The starting design is a nanobody that sits against alpha-ribazole phosphatase from Gammaproteobacteria, using its framework as well as its three CDR loops.

Target sequence: MPAHTTTTVDLIRHGEPVGGRRYRGQLDDPLSEKGWRQMREAVGDHSPWNAIVSSPLQRCAAFAEELAARHGLPLHFDARLMEIGFGAWEGRTAEELLAEDPQRLADFWRDPLHHTPPGAETLPAFRDRVTAGWNELLERHTGQHVLVVGHAGMMRMIIREVLAMPLDKMFRLQVGNAAITRIRVDGCGAEALPQLVFHDGRL

Starting nanobody: QWQLVESGGGLVQAGGSLRLSCTASGFLSDLLMVGWYRQTAGNEREWVAFIQSSGYTRYADSVKGRFTISRDNAKNTVYLQMNSLKPEDTAVYYCAATDRKYYYESWGQGTPVTVSS

Modelled complex:
């Protein structure tokens, strides 16, 4: 591969979904009106991208499709970039979970690696699929600038991989609705040099 | 990984119809999502439609209203019914699927579709 190859990836978290703040995981709520405004404002008139890759969940897919159509960009859906599955917690608020079992919620946040919610995806399983999707995305789009429309957990996982953070520390990263992160990767394969250019920044 | 075999492509006049099939080597219930993509020479693959395990479907704007994605779990087959075909639909059509357990993405070999005016 050429020594001058640079791949740029912008990650954007979906806007606010309908139904307020909840553990959604793979529960497939659409964007709210506010969520649509957040996404459109975050992107504005910018279109530096060669392609869009998106989670297939509605809150990501709907905006990805709108943006791809607006700018005539190739669009690919990758299920490996879906949010962490929360199992029995899906659709529940923190308040509901605290009322049911305050210890279980506290245990998850204290030690998410060893306290997987019932029926939820483990952090290692989530890491494995997200990093596989990330590595294939980098290979497919070598030398390009790509937008990824995704979720807070999945973005935390990618940033964790880039920064070599311990798996159980990924929740130290705050990712707001429509937050944008830019990652630049110089080179390819085992010799790639990834860098976090900005987190929660502007295009 | 899944083996996926596309069939049903061919030559058709504009305004005509074709039904593409994507047959999986395992049960469709073990797949999270099956999608169709298409590619013309010298261009990147373009997303056409997908169907999720939940039954949720989504279509690219260029095919909405003309194409329908569906599945038959008994035959382990996903279909793309393509109606009102246009010369612009000429491409090699690929089926892609993501498995539920490992999230591996598998692709078929592609089936060519030519729409003549």
């Amino acid at each position: 591969m050429p020594a001058h190859t640079t791949t740029t990836v912008d990650l954007i978290r979906h806007g606010e979904p309908v139904g307020g703040r909840r553990y959604r995981g793979q529960l497939d709520d659409p964007l709210s009106e506010k969520g649509w405004r957040q996404m459109r404002e975050a992107v504005g008139d910018h279109s530096p991208w060669n392609a869009i890759v998106s989670s297939p969940l509605q809150r990501c897919a709907a905006f990805a499709e709108e943006l791809a159509a607006r700018h005539g960009l190739p669009l690919h859906f990758d299920a490996r970039l879906m949010e962490i599955g929360f199992g029995a917690w899906e659709g529940r608020t923190a308040e509901e979970l605290l009322a049911e079992d305050p210890q279980r919620l506290a245990d998850f946040w204290r030690d998410p690696l060893h306290h997987t919610p019932p029926g939820a995806e483990t952090l290692p399983a989530f890491r494995d699929r997200v990093t596989a999707g990330w590595n294939e995305l980098l290979e497919r789009h070598t030398g390009q600038h790509v937008l990824v429309v995704g979720h807070a957990g999945m973005m935390r996982m990618i940033i964790r991989e880039v920064l070599a953070m311990p798996l159980d520390k990924m929740f130290r990263l705050q990712v707001g609705n429509a937050a944008i992160t830019r990652i630049r990767v110089d080179g390819c394969g085992a010799e790639a040099l990834p860098q976090l250019v900005f987190h929660d920044g502007r295009l | 990984q899944w083996q996926l075999v596309e069939s049903g492509g061919g030559l058709v006049q504009a305004g005509g119809s074709l039904r593409l099939s994507c047959t999986a080597s395992g049960f469709l219930s073990d797949l999270l999502m099956v999608g169709w993509y298409r590619q013309t020479a010298g261009n990147e693959r373009e997303w056409v439609a997908f169907i999720q395990s939940s039954g949720y479907t989504r279509y690219a704007d260029s095919v909405k209203g003309r194409f329908t994605i569906s599945r038959d779990n008994a035959k382990n087959t996903v279909y793309l019914q393509m109606n009102s075909l246009k010369p612009e639909d000429t491409a090699v059509y690929y089926c892609a699927a993501t498995d539920r357990k490992y999230y591996y993405e598998s692709w078929g070999q592609g089936t060519p579709v030519t729409v003549s005016s």

Residues are numbered sequentially along each chain, without an antibody scheme. The binder's framework residues Tyr37, Trp47 and Trp107 cover the target strand carrying His76 and Phe77. CDR1 and CDR2 meet the target's Pro56 loop, CDR2 also reaches the helix bearing Glu65, and CDR3 lies by Arg80, Arg129 and Arg140.

All structures and effects on binding are computed, not measured, and reflect a structure prediction model's judgment of the interface. Each trial edits the reference, the best design so far.

## Trial 1: Position 50

What does p.Phe50Trp do in CDR2? Predicted affinity decreases sharply. Binder Phe50 rests against target Pro56 and Phe77, whereas the variant cannot be placed reliably. The larger ring may not fit there.

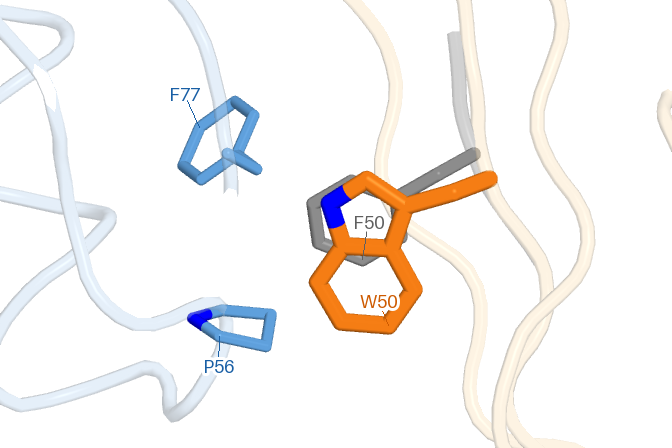
The edit p.Phe50Trp is shown with the old side chain in gray, the new one in orange, and target Pro56 and Phe77 in blue. The close-ups each come from a single predicted structure, whose polar contacts are dashed; the text follows the consensus of the predictions, so the two can differ.

## Trial 2: Positions 52 and 56

How do p.Gln52Trp and p.Tyr56Gln fare together in CDR2? The modelled interaction gets much weaker. In the reference, binder Gln52 hydrogen-bonds to the backbone of target Pro56, and binder Tyr56 leans on target Gln58. The variant has no dependable placement, and the two effects cannot be separated here.

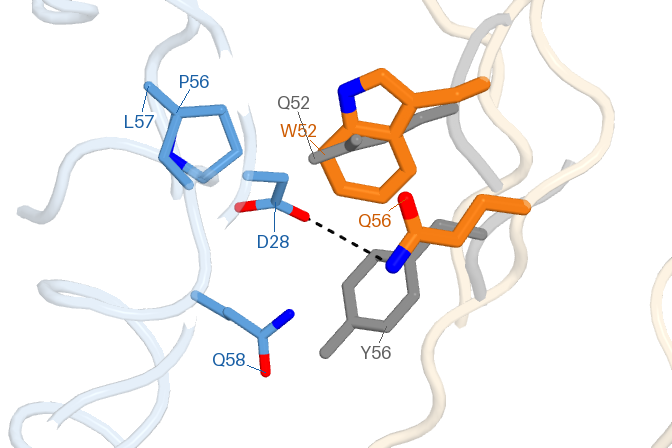
The edits p.Gln52Trp and p.Tyr56Gln appear with target Asp28, Pro56 and Gln58.

## Trial 3: Positions 56 and 58

What if p.Tyr56Ala and p.Arg58Thr shorten two CDR2 side chains? The calculation strongly disfavors the pair. Binder Arg58 lies along target Ala61 and Ala62 and forms a salt bridge with Glu65. The edits remove both its charge and the ring beside target Gln58, and no convincing complex emerges.

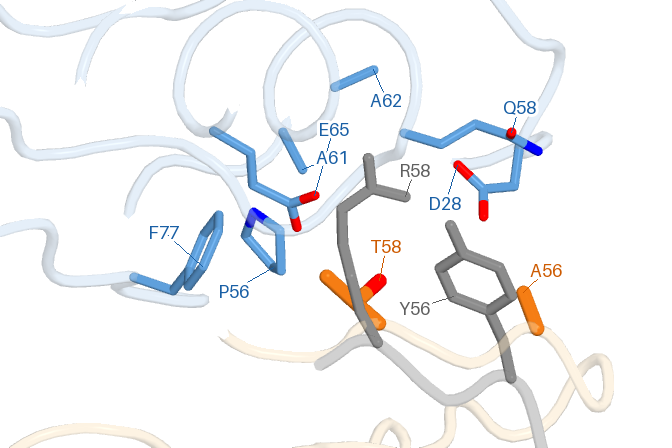
Target Gln58, Ala61, Ala62 and Glu65 accompany p.Tyr56Ala and p.Arg58Thr.

## Trial 4: Position 104

Does p.Tyr104Thr in CDR3 make a difference? Predicted affinity increases, and this variant becomes the reference. The tyrosine has no stable target contact, while the threonine grazes target Arg80.

Elsewhere, binder Thr98 now meets Arg80, the backbone of binder Tyr103 hydrogen-bonds to it, and binder Met33 reaches target Ala79. Binder Tyr56 and Tyr103 leave target Gln58 and Ala79, respectively. The smaller residue may help indirectly, by letting CDR3 settle against the Arg80 loop.

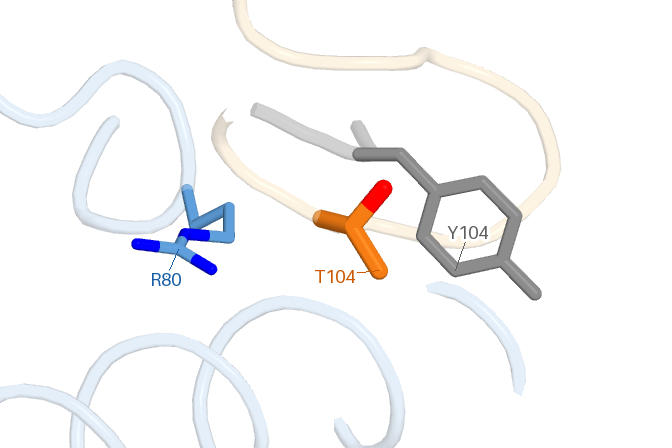
The edit p.Tyr104Thr is drawn beside target Arg80.

## Trial 5: Position 31

What follows from p.Leu31Phe in CDR1? It is predicted to diminish binding. Neither side chain touches the target consistently, so the contacts offer no explanation.

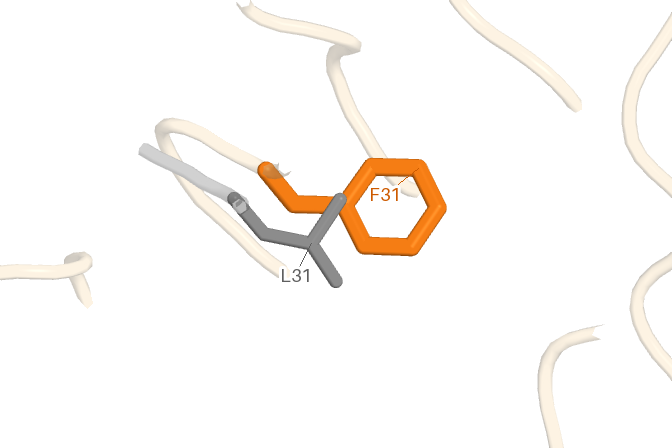
The edit p.Leu31Phe has no target residue near enough to draw.

## Trial 6: Positions 28 and 31

What happens when p.Leu28Ile accompanies p.Leu31Phe? The modelled interaction gets stronger, and both edits enter the reference. Neither CDR1 position holds a target contact before or after, although binder Met33 gains one with target Asp78.

Comparison with trial 5 suggests that Ile28 makes the difference when Phe31 is present, perhaps by adjusting the loop's shape. Its effect alone is unknown.

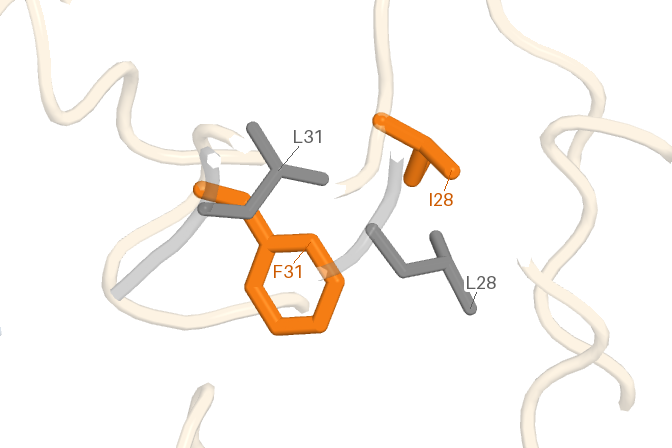
The edits p.Leu28Ile and p.Leu31Phe appear with no target residue in drawing range.

## Trial 7: Positions 103 and 105

How does CDR3 respond to p.Tyr103Phe with p.Glu105Ile? The variant is expected to be a much weaker binder. Besides its backbone bond, binder Tyr103 lies against target Asp128 and Arg129. Binder Glu105 hydrogen-bonds to target His76 and forms a salt bridge with Arg140. With both hydroxyl and carboxylate gone, the binder's placement becomes uncertain, and neither edit can be singled out.

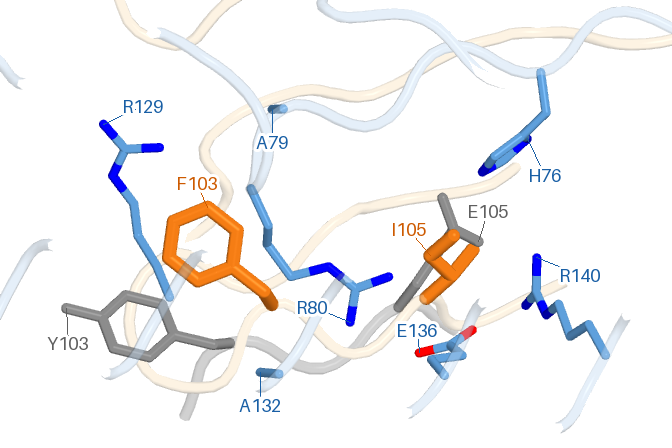
Overlaid on the reference pose, p.Tyr103Phe and p.Glu105Ile appear with target His76, Arg80, Arg129 and Arg140.

## Trial 8: Position 105

What does p.Glu105His do? Predicted affinity decreases steeply, and the model finds no reliable arrangement. Histidine can form hydrogen bonds, but it lacks the negative charge that pairs glutamate with target Arg140, which may explain the loss.

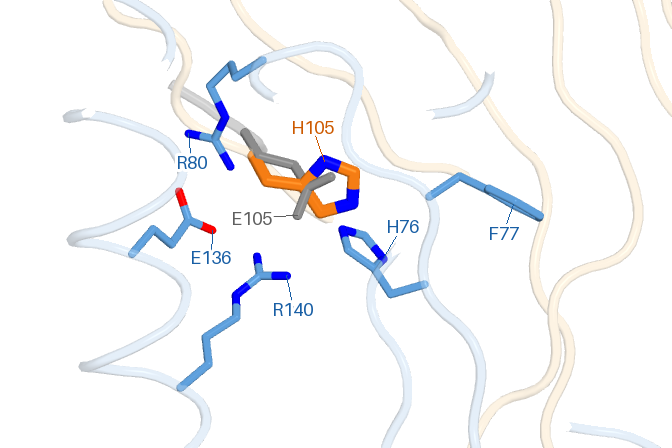
The edit p.Glu105His is laid onto the reference pose near target His76, Glu136 and Arg140.

## Trial 9: Position 58

How does p.Arg58His fare in CDR2? It is strongly disfavored by the calculation. The salt bridge to target Glu65 gives way to a contact with Gln58 and a hydrogen bond to the Pro56 backbone.

The binder shifts, and its Lys64 now pairs with target Glu65. However, binder Leu32 loses target Ala79, and binder Met33 loses Phe77 and Asp78. The new polar contacts apparently do not repay what is lost.

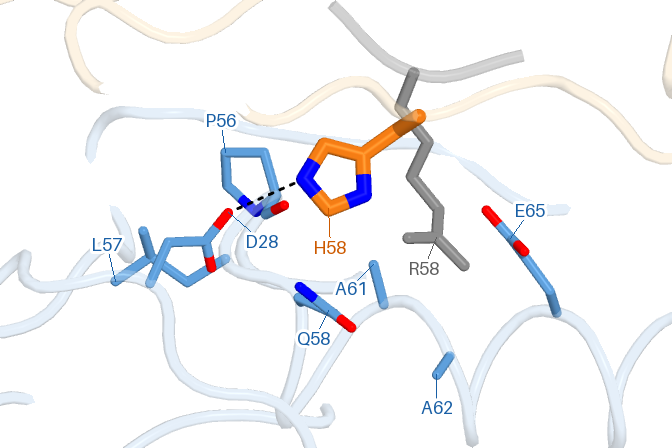
Target Pro56, Gln58 and Glu65 are drawn around p.Arg58His.

## Trial 10: Position 103

What comes of p.Tyr103Arg in CDR3? The modelled interaction gets far weaker, with no trustworthy placement. The tyrosine sits by target Arg80, Asp128 and Arg129. An arginine could in principle pair with Asp128, but losing the ring and approaching other positive charges may cost more.

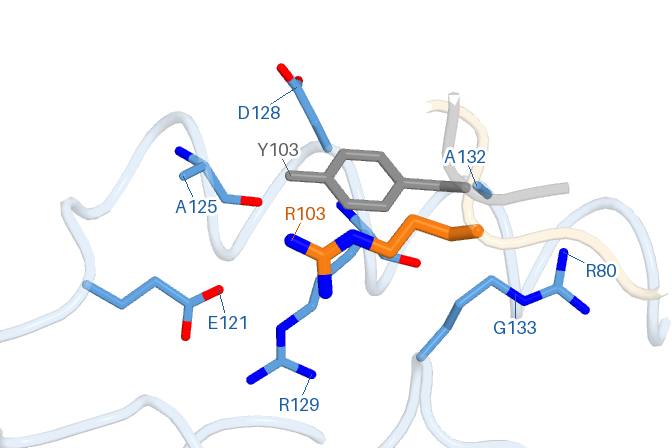
Superimposed on the reference pose, p.Tyr103Arg appears with target Arg80, Asp128 and Arg129.

## Trial 11: Position 58

What if p.Arg58Ala trims this side chain to a methyl group? The edit is predicted to diminish binding greatly. Alanine only brushes target Glu65 and cannot form a salt bridge. The binder shifts again, bringing its Ser54 to target Asp28 and its Tyr56 to Gln58, while losing the same Leu32 and Met33 contacts as in trial 9. This suggests that Arg58 helps fix the binder's orientation.

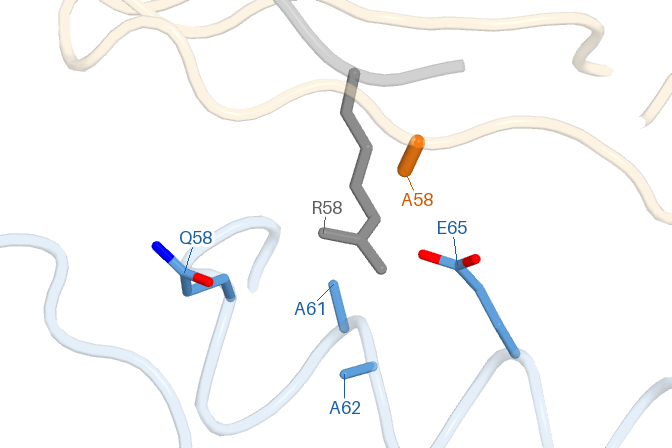
The edit p.Arg58Ala is shown with target Ala61, Ala62 and Glu65.

## Trial 12: Positions 50 and 52

Where do p.Phe50Asn and p.Gln52Trp lead? Predicted affinity decreases greatly, and the complex is left uncertain. One edit removes the ring against target Pro56 and Phe77. The other adds bulk where glutamine now skims target Pro56, Leu57 and Met82. Either could contribute.

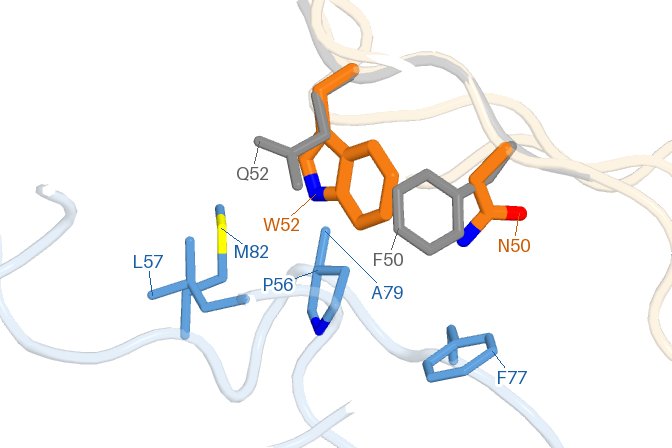
Laid onto the reference pose, p.Phe50Asn and p.Gln52Trp appear with target Pro56, Phe77 and Met82.

## Trial 13: Position 52

What about p.Gln52Trp alone? This variant is also expected to be a far weaker binder, and it cannot be positioned reliably. Tryptophan may be too large for the space by target Pro56, Leu57 and Met82. It could account for trials 2 and 12, though that does not clear its partner edits.

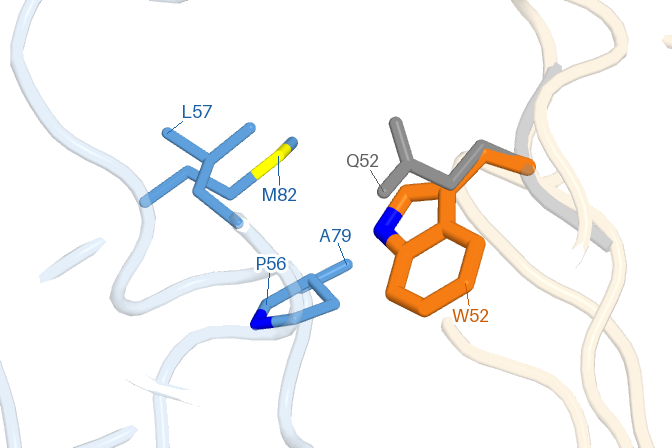
The edit p.Gln52Trp is overlaid on the reference pose beside target Pro56, Leu57 and Met82.

## Trial 14: Position 105

Does swapping acid for amide with p.Glu105Gln matter? The calculation strongly disfavors it. Glutamine makes only glancing contacts, without the salt bridge to target Arg140 or the hydrogen bond to His76. Target His76 also loses its hydrogen bond with binder Tyr37 and its contact with Trp107, though binder Trp47 gains target Leu75.

Because the side chains are similar in size, the negative charge seems to be what counts, despite the like charge of target Glu136 nearby.

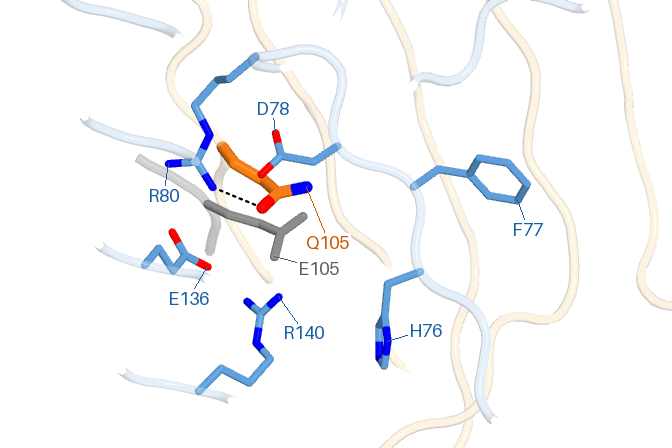
Target His76, Glu136 and Arg140 are shown with p.Glu105Gln.

## Trial 15: Position 50

How does a flexible, nonpolar replacement, p.Phe50Met, perform? The modelled interaction gets much weaker. Methionine still touches target Pro56 and Phe77, but binder Thr98 and Tyr103 move onto target Ala79. Thr98 leaves target Arg80, while Tyr103 loses its backbone bond there and its contact with target Asp128. Taken with the other replacements, this suggests that phenylalanine's particular shape matters.

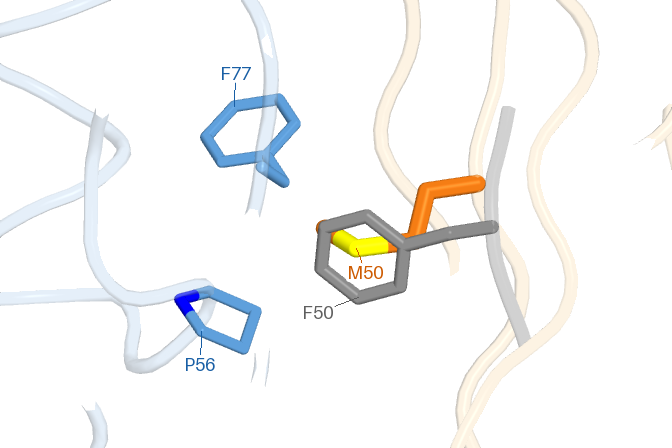
The edit p.Phe50Met appears with target Pro56 and Phe77.

## Trial 16: Position 58

What does an aromatic ring bring in p.Arg58Tyr? Predicted affinity decreases sharply, and no dependable complex results. Like threonine, histidine and alanine, tyrosine lacks the long, positively charged side chain that seems to suit target Glu65.

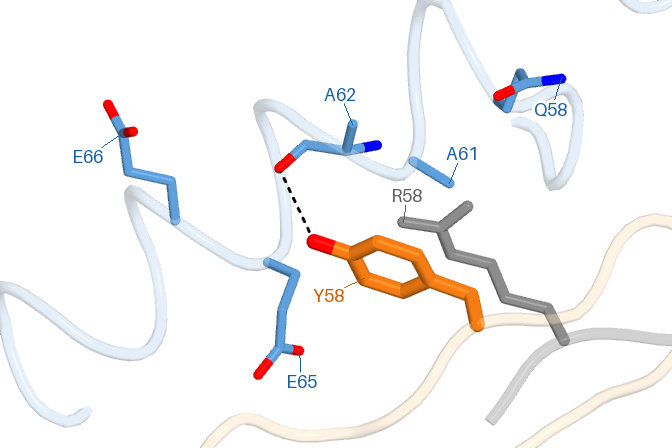
Target Ala61, Ala62 and Glu65 accompany p.Arg58Tyr.

## Trial 17: Position 56

What does a positive charge bring in p.Tyr56Lys? The edit is predicted to boost binding and joins the reference. Before the edit, binder Tyr56 rests against target Asp28, in a loop. Lysine keeps that contact and adds a salt bridge, so charge pairing is the likely benefit.

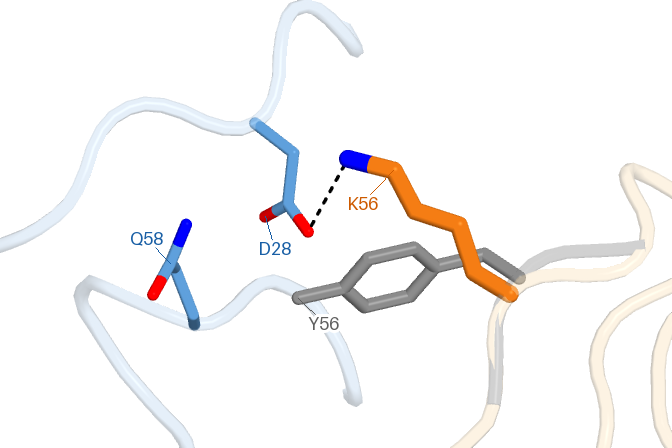
The edit p.Tyr56Lys is drawn with target Asp28 and Gln58.

## Trial 18: Position 52

How does p.Gln52His compare? Predicted affinity is essentially unchanged, so the reference keeps glutamine. Histidine trades a contact with target Pro56 for one with Met82, apparently an even exchange.

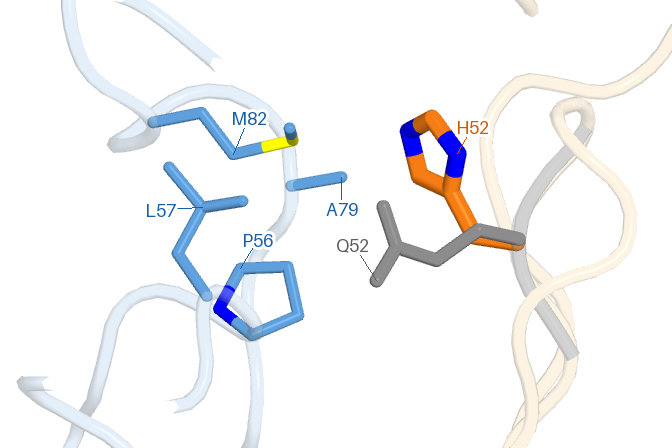
Target Pro56, Leu57, Ala79 and Met82 are drawn around p.Gln52His.

## What the target wants

The best design overall carries p.Leu28Ile, p.Leu31Phe, p.Tyr56Lys and p.Tyr104Thr. Its interface is confidently modelled, and it is expected to be a much stronger binder than the start.

Final nanobody: QWQLVESGGGLVQAGGSLRLSCTASGFISDFLMVGWYRQTAGNEREWVAFIQSSGKTRYADSVKGRFTISRDNAKNTVYLQMNSLKPEDTAVYYCAATDRKYYTESWGQGTPVTVSS

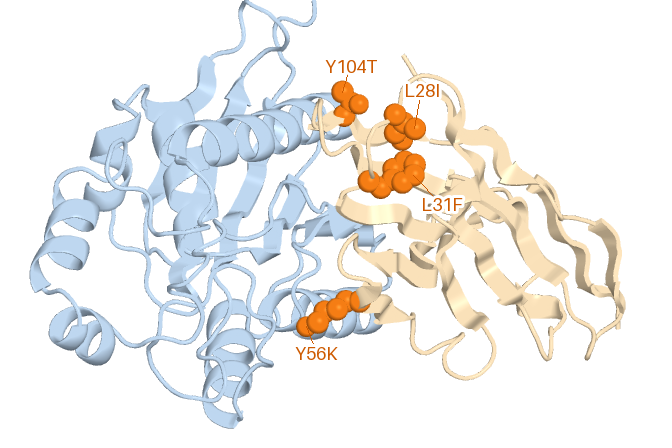
The final complex shows the target in pale blue, the binder in pale orange, and side chains that differ from the start as orange spheres.

The predictions favor a largely nonpolar center, with binder Met33, Tyr37, Trp47, Phe50 and Trp107 covering target Pro56 and the strand around His76 and Phe77. Of these, only position 50 is varied, and phenylalanine is preferred. Around that center, they favor complementary charges: binder Lys56 with target Asp28, binder Arg58 with target Glu65, and binder Glu105 with target Arg140.

In the binder's CDR3, the calculation favors tyrosine at 103 and the smaller threonine at 104, beside target Arg80. In CDR1, it favors Ile28 and Phe31 together, while CDR2 position 52 accepts a medium-sized polar residue, glutamine or histidine. The predictions argue against tryptophan at 50 or 52, methionine at 50, arginine at 103, Phe31 without Ile28, and removing the charge at 58 or 105.